# Editing a minibinder against a Bacillales ATP-binding domain

The target is an ATP-binding domain-containing protein from Bacillales, possibly a single domain of a longer chain. Its site comprises an exposed strand, neighbouring helices and the loops around them.

Target sequence: MRYEFEEIKKMIYGFLKSEFHSLGIICKTQVQAREVNQTIKNLSKDVYLLSFDSEEYHEGIIITSTHMAKGLEFDQVIVPFVDEPTYHTELDKSLLYIACTRAMHKFDLLYSGDRTLLLRSE

Starting binder, 64 residues: QKHPFILFSFDPETDNIDELFDFFASLLGDKFEELLEKEKEELEKSDAKAVMRIFRKAYAKLIA

A model of the two together, with the target as the first chain:
Amino acid sequence: MRYEFEEIKKMIYGFLKSEFHSLGIICKTQVQAREVNQTIKNLSKDVYLLSFDSEEYHEGIIITSTHMAKGLEFDQVIVPFVDEPTYHTELDKSLLYIACTRAMHKFDLLYSGDRTLLLRSE
Amino acid sequence: QKHPFILFSFDPETDNIDELFDFFASLLGDKFEELLEKEKEELEKSDAKAVMRIFRKAYAKLIA
Repeated sequence: MRYEFEEIKKMIYGFLKSEFHSLGIICKTQVQAREVNQTIKNLSKDVYLLSFDSEEYHEGIIITSTHMAKGLEFDQVIVPFVDEPTYHTELDKSLLYIACTRAMHKFDLLYSGDRTLLLRSE
Repeated sequence: QKHPFILFSFDPETDNIDELFDFFASLLGDKFEELLEKEKEELEKSDAKAVMRIFRKAYAKLIA
């Protein structure tokens, strides 16, 4: 169970009330992106899953993976699943950096369970 | 930790750019920190929209 989904819902509602035009929810993998899409797709008509099969770019809420997000920019970014099972290698540090820097304004990293050891807080 | 499901946040309206600098430097290591130091003066003068472009520019130099 991904408990950070309640936080994602709050952030989506904040985005919808803001002057921002684009929110990127950037997961490490397309499998995770599909999971997020299934959970939140009914919160707004402007939720879109960007995948290899997608032909259309839309303003609104875009759910995708890091490699699909390269070269794109969003006003706001959410990176979910920042936990040890998902992000644990040196390459994963670069994936986190790439995801965060898709944001033009603000971003948030979310986790539940075992937070990633790549971003230790002291 | 302020919130159990938020590991890190950046909002230019409420947060200090030094926190973002430290976050990215710790994530990517000493060579990247050196590259970021060259941009520190520009980062401190920049508005929210320019800041992320500067970080992306520094990353491009790291992987070149």

The binder lays its own strand along the target's Phe107 to Leu109, while its helices cover the target's Tyr97 and Thr101. Each trial edits the template, meaning the best binder so far. All structures here are computed, so every effect on binding is a prediction rather than a measurement.

## Trial 1: A48P

The binder's helical Ala48 only grazes the target's Met104 and His105. With A48P in place, the binder is predicted to match the template. Proline makes no lasting target contact, and this peripheral position probably has little to lose.

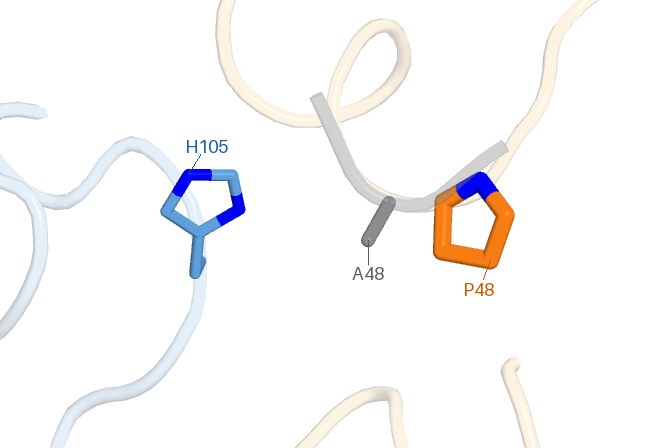
A48P beside target His105, with the old side chain gray, the new one orange and target residues blue. Dashes in these pictures mark polar contacts in a single prediction; the text counts only contacts that most of the models share.

## Trial 2: L7A+F32H

Leu7, on the binder's strand, touches the target's Val82, Leu109, Tyr111, Arg115 and Leu119, while Phe32 meets target Tyr97. The modelled verdict on L7A+F32H is a probably neutral change. Ala7 loses Val82 and Leu119 but keeps its backbone hydrogen bond to Leu109, and His32 only brushes Tyr97. Neither large side chain seems essential.

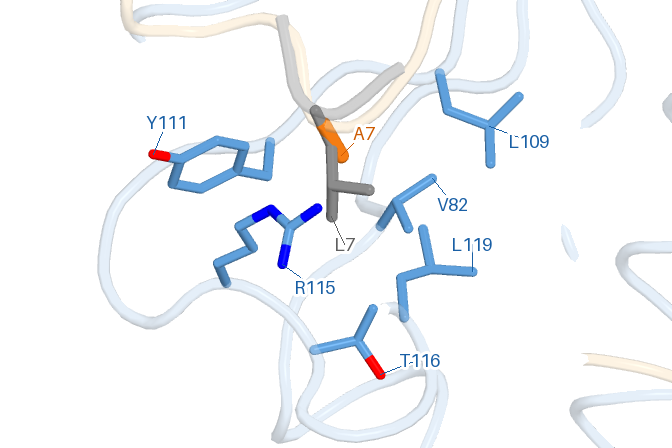
L7A among target Val82, Leu109, Tyr111, Arg115, Thr116 and Leu119.

## Trial 3: F8Y+F23V+F24D+F32D

These binder phenylalanines together cover the target's Tyr97, Cys100, Thr101, Phe107, Leu109 and Leu119. If you make all four edits, predicted binding falls sharply. The model finds no reliable placement for the binder, so there are no new contacts to read. Putting aspartates into a greasy cluster plausibly disrupts both fold and interface.

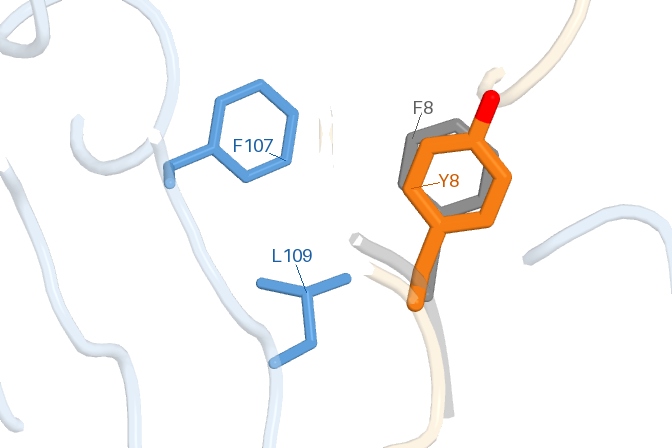
F8Y near target Phe107 and Leu109.

## Trial 4: P12S

Pro12, just past the binder's strand, rests against the target's His105 and Lys106. With P12S in place, the binder outperforms the template in the prediction. Ser12 hydrogen bonds to the His105 backbone, including a backbone-to-backbone bond. Proline lacks an amide hydrogen, so replacing it probably lets the strand pairing extend. P12S is carried forward.

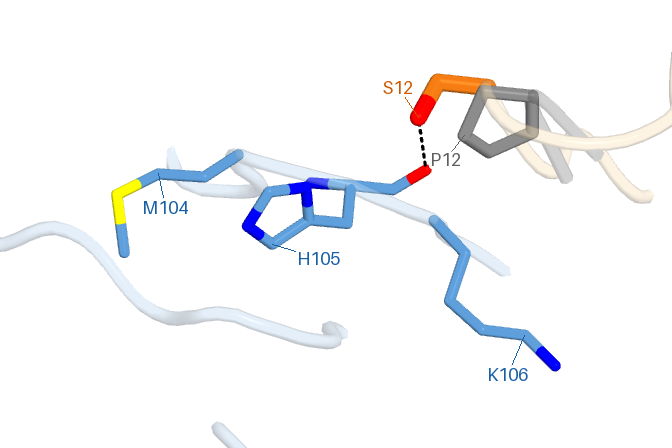
P12S beside target Met104, His105 and Lys106.

## Trial 5: S26I

The binder's Ser26 skims the target's Leu118, Leu119 and Arg120. S26I is predicted to be roughly neutral. Isoleucine settles against Leu119, but binder Phe24 loses target Cys100, perhaps offsetting the gain.

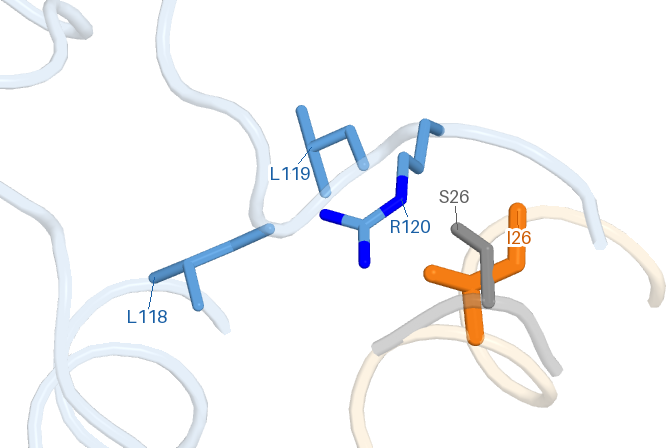
S26I near target Leu118, Leu119 and Arg120.

## Trial 6: L20Y+L27E

The binder's Leu20 touches target Phe107, and its Leu27 touches target Lys93, Leu96, Tyr97 and Leu119. If you make L20Y+L27E, predicted binding stays about level. Tyr20 still meets Phe107, and Glu27 retains Lys93 and Tyr97. New contacts between binder Phe23 and Tyr97 may compensate for the lost leucine contacts.

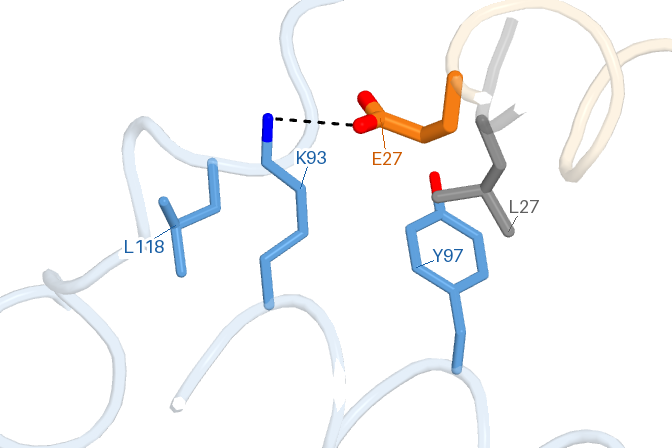
L27E with target Lys93, Tyr97 and Leu118, the old binder overlaid on the new pose.

## Trial 7: L7A+Y59E

The binder's Leu7 lies against target Leu109, Tyr111, Arg115 and Leu119, and its Tyr59 against target Tyr97 and Ile98. With L7A+Y59E in place, the binder is predicted to beat the template. Ala7 gives up Leu119. Glu59 keeps Tyr97 and forms a salt bridge with target Arg102, while binder Ile63 reaches target Ser94 and Ile98. Charge pairing is a plausible explanation, although neither edit is tested alone. Both are carried forward.

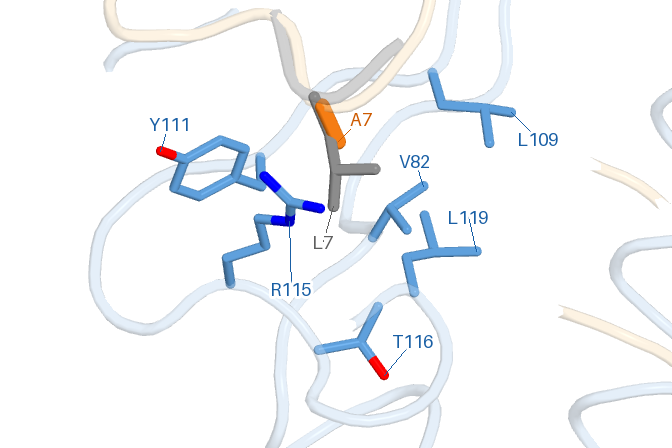
L7A with target Val82, Leu109, Tyr111, Arg115, Thr116 and Leu119.

## Trial 8: F5H+L28A+F55W+E59K

The binder's Phe5 contacts target Tyr3 and Tyr111. Its Leu28, Phe55 and Glu59 all meet target Tyr97, and Glu59 also pairs with Arg102. This combination is predicted to give a much worse binder. His5 and Ala28 keep their contacts, but Trp55 loses the hydrogen bond to Tyr97 and Lys59 has no stable partner. Repulsion from Arg102 may contribute, though the edits cannot be separated.

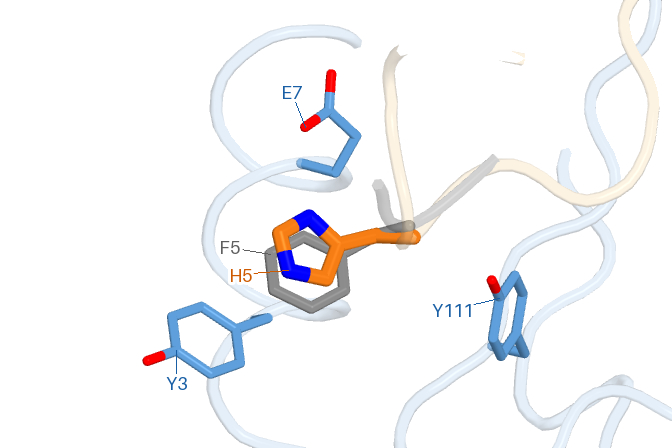
F5H near target Tyr3, Glu7 and Tyr111.

## Trial 9: I6M+A7F

The binder's Ile6 touches target Met11 and Leu110, and its Ala7 touches target Leu109, Tyr111 and Arg115. If you make I6M+A7F, computed binding stays put. Met6 adds the target's Glu7 and Asp108, and Phe7 adds its Val82, Thr116 and Leu119. The extra contact brings no clear benefit, perhaps because the backbone pairing already secures this stretch.

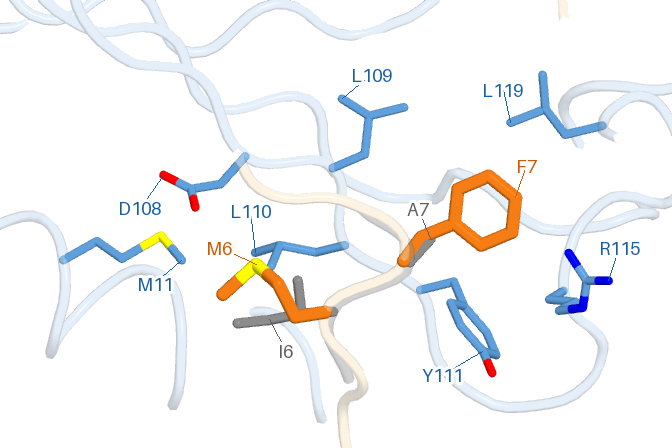
I6M+A7F with target Met11, Asp108, Leu109, Leu110, Tyr111, Arg115 and Leu119.

## Trial 10: S12N

The binder's Ser12 hydrogen bonds to the backbone of target His105. With S12N in place, the binder is expected to equal the template. Asn12 preserves the backbone-to-backbone bond, supporting the idea that a free amide hydrogen matters more than serine itself.

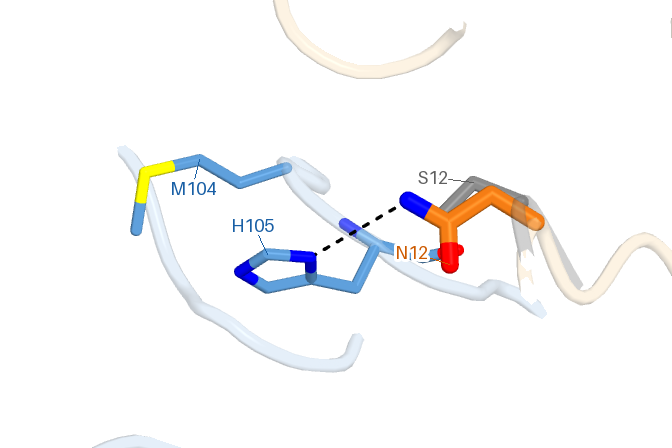
S12N beside target Met104 and His105.

## Trial 11: I6R+E59M

The binder's Ile6 sits against target Met11 and Leu110, while its Glu59 pairs with target Arg102. The modelled verdict on I6R+E59M is a worse binder. Arg6 keeps its hydrophobic neighbours and gains salt bridges to target Glu7 and Asp108, while Met59 touches only Tyr97. The new charge pairs may not repay the lost one, or arginine may suit this partly greasy spot poorly.

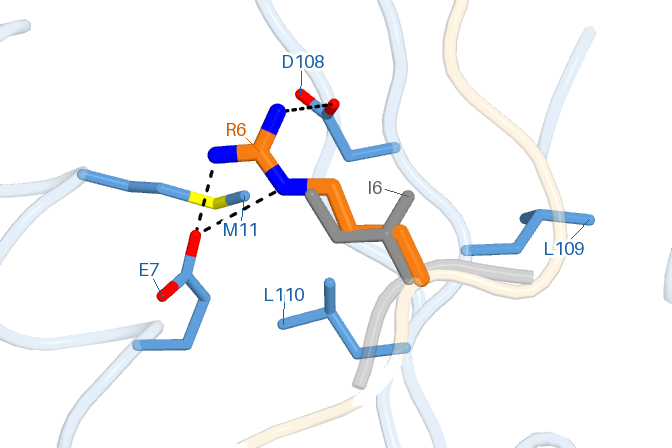
I6R with target Glu7, Met11, Asp108, Leu109 and Leu110.

## Trial 12: A50E

The binder's helical Ala50 has no persistent contact with the target. If you make A50E, predicted binding is essentially unchanged. Glu50 also stays clear of the target, which probably explains why its charge is tolerated.

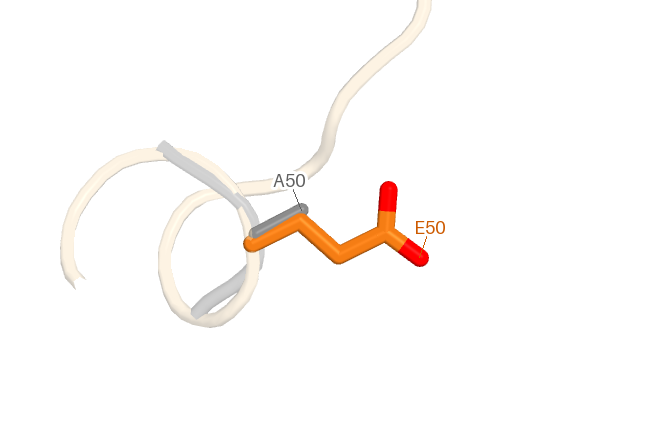
A50E, with no target residue close enough to be drawn.

## Trial 13: I6V+F10N

The binder's Ile6 contacts target Met11 and Leu110, and its Phe10 both pairs with and leans against target Phe107. With I6V+F10N in place, the binder falls far below the template in the prediction. Val6 loses Met11, and binder Asp11 loses its salt bridge to target Lys106. Asn10 keeps the backbone bond, but a polar amide is probably a poor substitute for a ring beside Phe107. Either edit could be responsible.

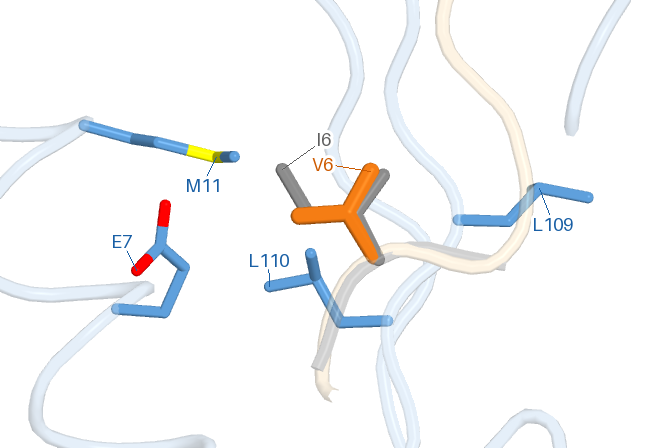
I6V with target Glu7, Met11, Leu109 and Leu110.

## Trial 14: H3N+I17V+F24L+I63F

The binder's His3 grazes target Glu7, and its Ile17 lies outside the interface. Its Phe24 covers target Tyr97, Cys100 and Thr101, and its Ile63 meets target Ser94 and Ile98. This set is predicted to give a better binder.

Asn3 hydrogen bonds to Glu7, Val17 remains out of contact, and Leu24 keeps only Tyr97. Phe63 adds Tyr97 and a backbone hydrogen bond to target Lys70, which also forms a salt bridge with binder Glu59. The binder's last helix may be better seated, but no single edit can take the credit. All four are carried forward.

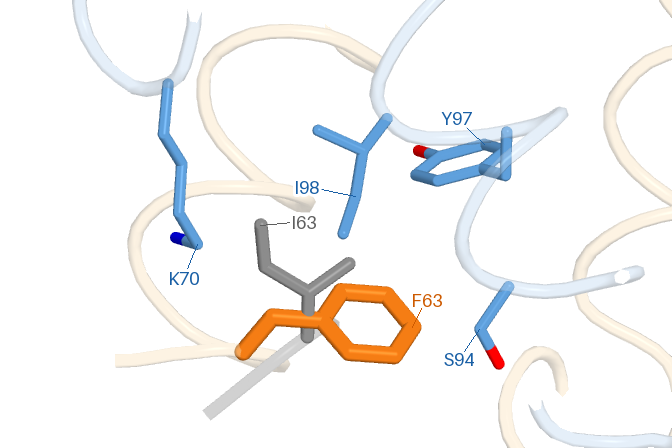
I63F with target Lys70, Ser94, Tyr97 and Ile98, the old binder overlaid on the new pose.

## Trial 15: F8A+F10V+L27M+K49S

The binder's Phe8 and Phe10 flank target Phe107. Its Leu27 touches target Lys93, Leu96 and Tyr97, and its Lys49 touches target His105. If you make these edits, predicted binding drops steeply. The strand's backbone bonds survive and Val10 still meets Phe107, but Ala8 does not. Met27 loses Lys93, and Ser49 scarcely reaches His105. Shrinking both rings probably leaves a cavity, although the other edits may share the blame.

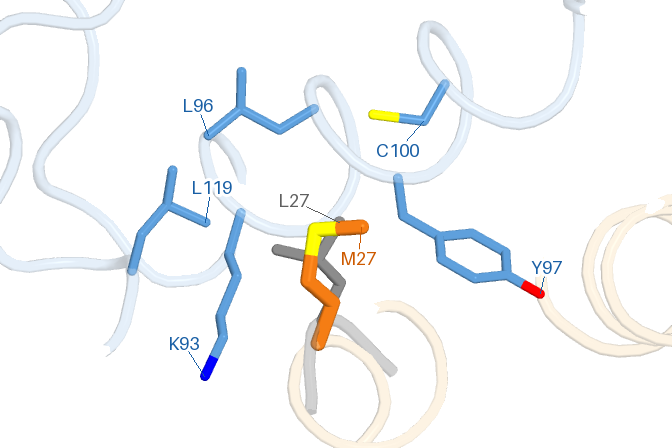
L27M with target Lys93, Leu96, Tyr97, Cys100 and Leu119.

## Trial 16: S12T+L27R+K49Q+E59Q

The binder's Ser12 and Lys49 contact target His105. Its Leu27 lies by target Leu96 and Tyr97, and its Glu59 bridges target Lys70 and Arg102. With these edits in place, the binder is predicted to trail the template by a wide margin. Thr12 and Gln49 both hydrogen bond to His105. Arg27 leaves Leu96 and Tyr97, and Gln59 trades its salt bridges for a hydrogen bond to Arg102. Lost charge pairing and lost hydrophobic contact could both matter.

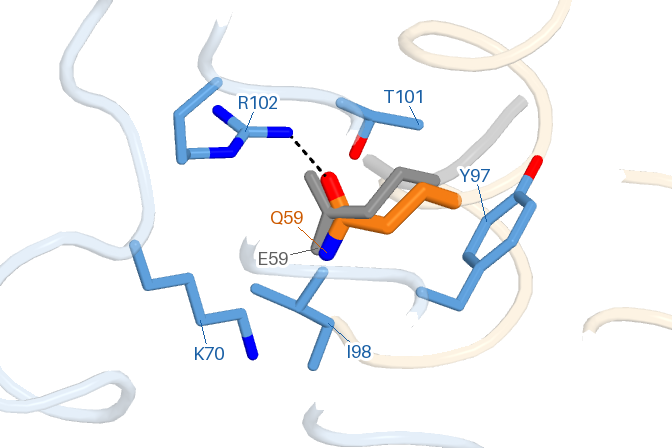
E59Q with target Lys70, Tyr97, Ile98, Thr101 and Arg102.

## Trial 17: A7M+S12D+S26I+F63L

The binder's Ala7, Ser12 and Ser26 hydrogen bond to target Leu109, His105 and Lys93, respectively. Its Phe63 contacts target Lys70, Ser94, Tyr97 and Ile98. The modelled verdict is a far worse binder. Met7 gains contacts and Asp12 keeps the backbone pairing, but Ile26 loses its hydrogen bond and Leu63 retains only Tyr97. Since bulk at position 7 and S26I were tolerated in earlier templates, suspicion falls on F63L or the new charge at position 12, without proof.

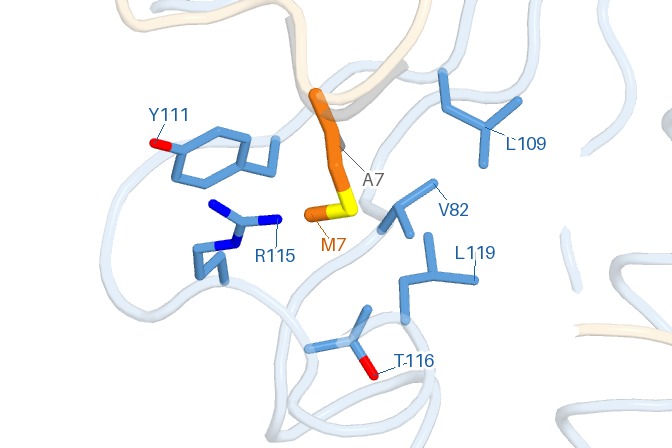
A7M among target Val82, Leu109, Tyr111, Arg115, Thr116 and Leu119.

## The resulting design

The best design comes from trial 14 and carries H3N+L7A+P12S+I17V+F24L+Y59E+I63F. It is predicted to bind far better than the starting binder, with a confidently modelled interface.

Final sequence: QKNPFIAFSFDSETDNVDELFDFLASLLGDKFEELLEKEKEELEKSDAKAVMRIFRKAEAKLFA

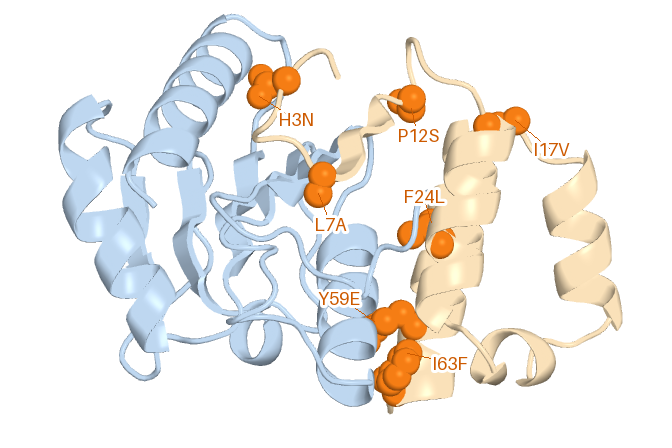
The whole final complex, with the target pale blue, the binder pale orange and side chains that differ from the start as orange spheres.

## What this target wants

The predictions favor a binder whose backbone pairs with the target's Tyr111, Leu109, Phe107 and His105. Binder position 12 does better with serine than proline, and asparagine serves about equally well. Position 7 accepts small or large hydrophobic side chains, while the peripheral positions 48 and 50 tolerate the edits tried.

The favored design surrounds target Phe107 with phenylalanines at binder positions 8, 10 and 23, and places isoleucine at position 6 against target Met11 and Leu110. It covers target Tyr97 with leucines at 24, 27 and 28 and phenylalanines at 55 and 63. Glu59 faces the target's positive Lys70 and Arg102, while binder Asp11 and Arg56 pair with target Lys106 and Glu73.

The predictions argue against shrinking the strand's aromatic rings, loading the hydrophobic cluster with aspartates, or removing the negative charge at position 59. These warnings all come from combined edits, so the share of each position remains uncertain.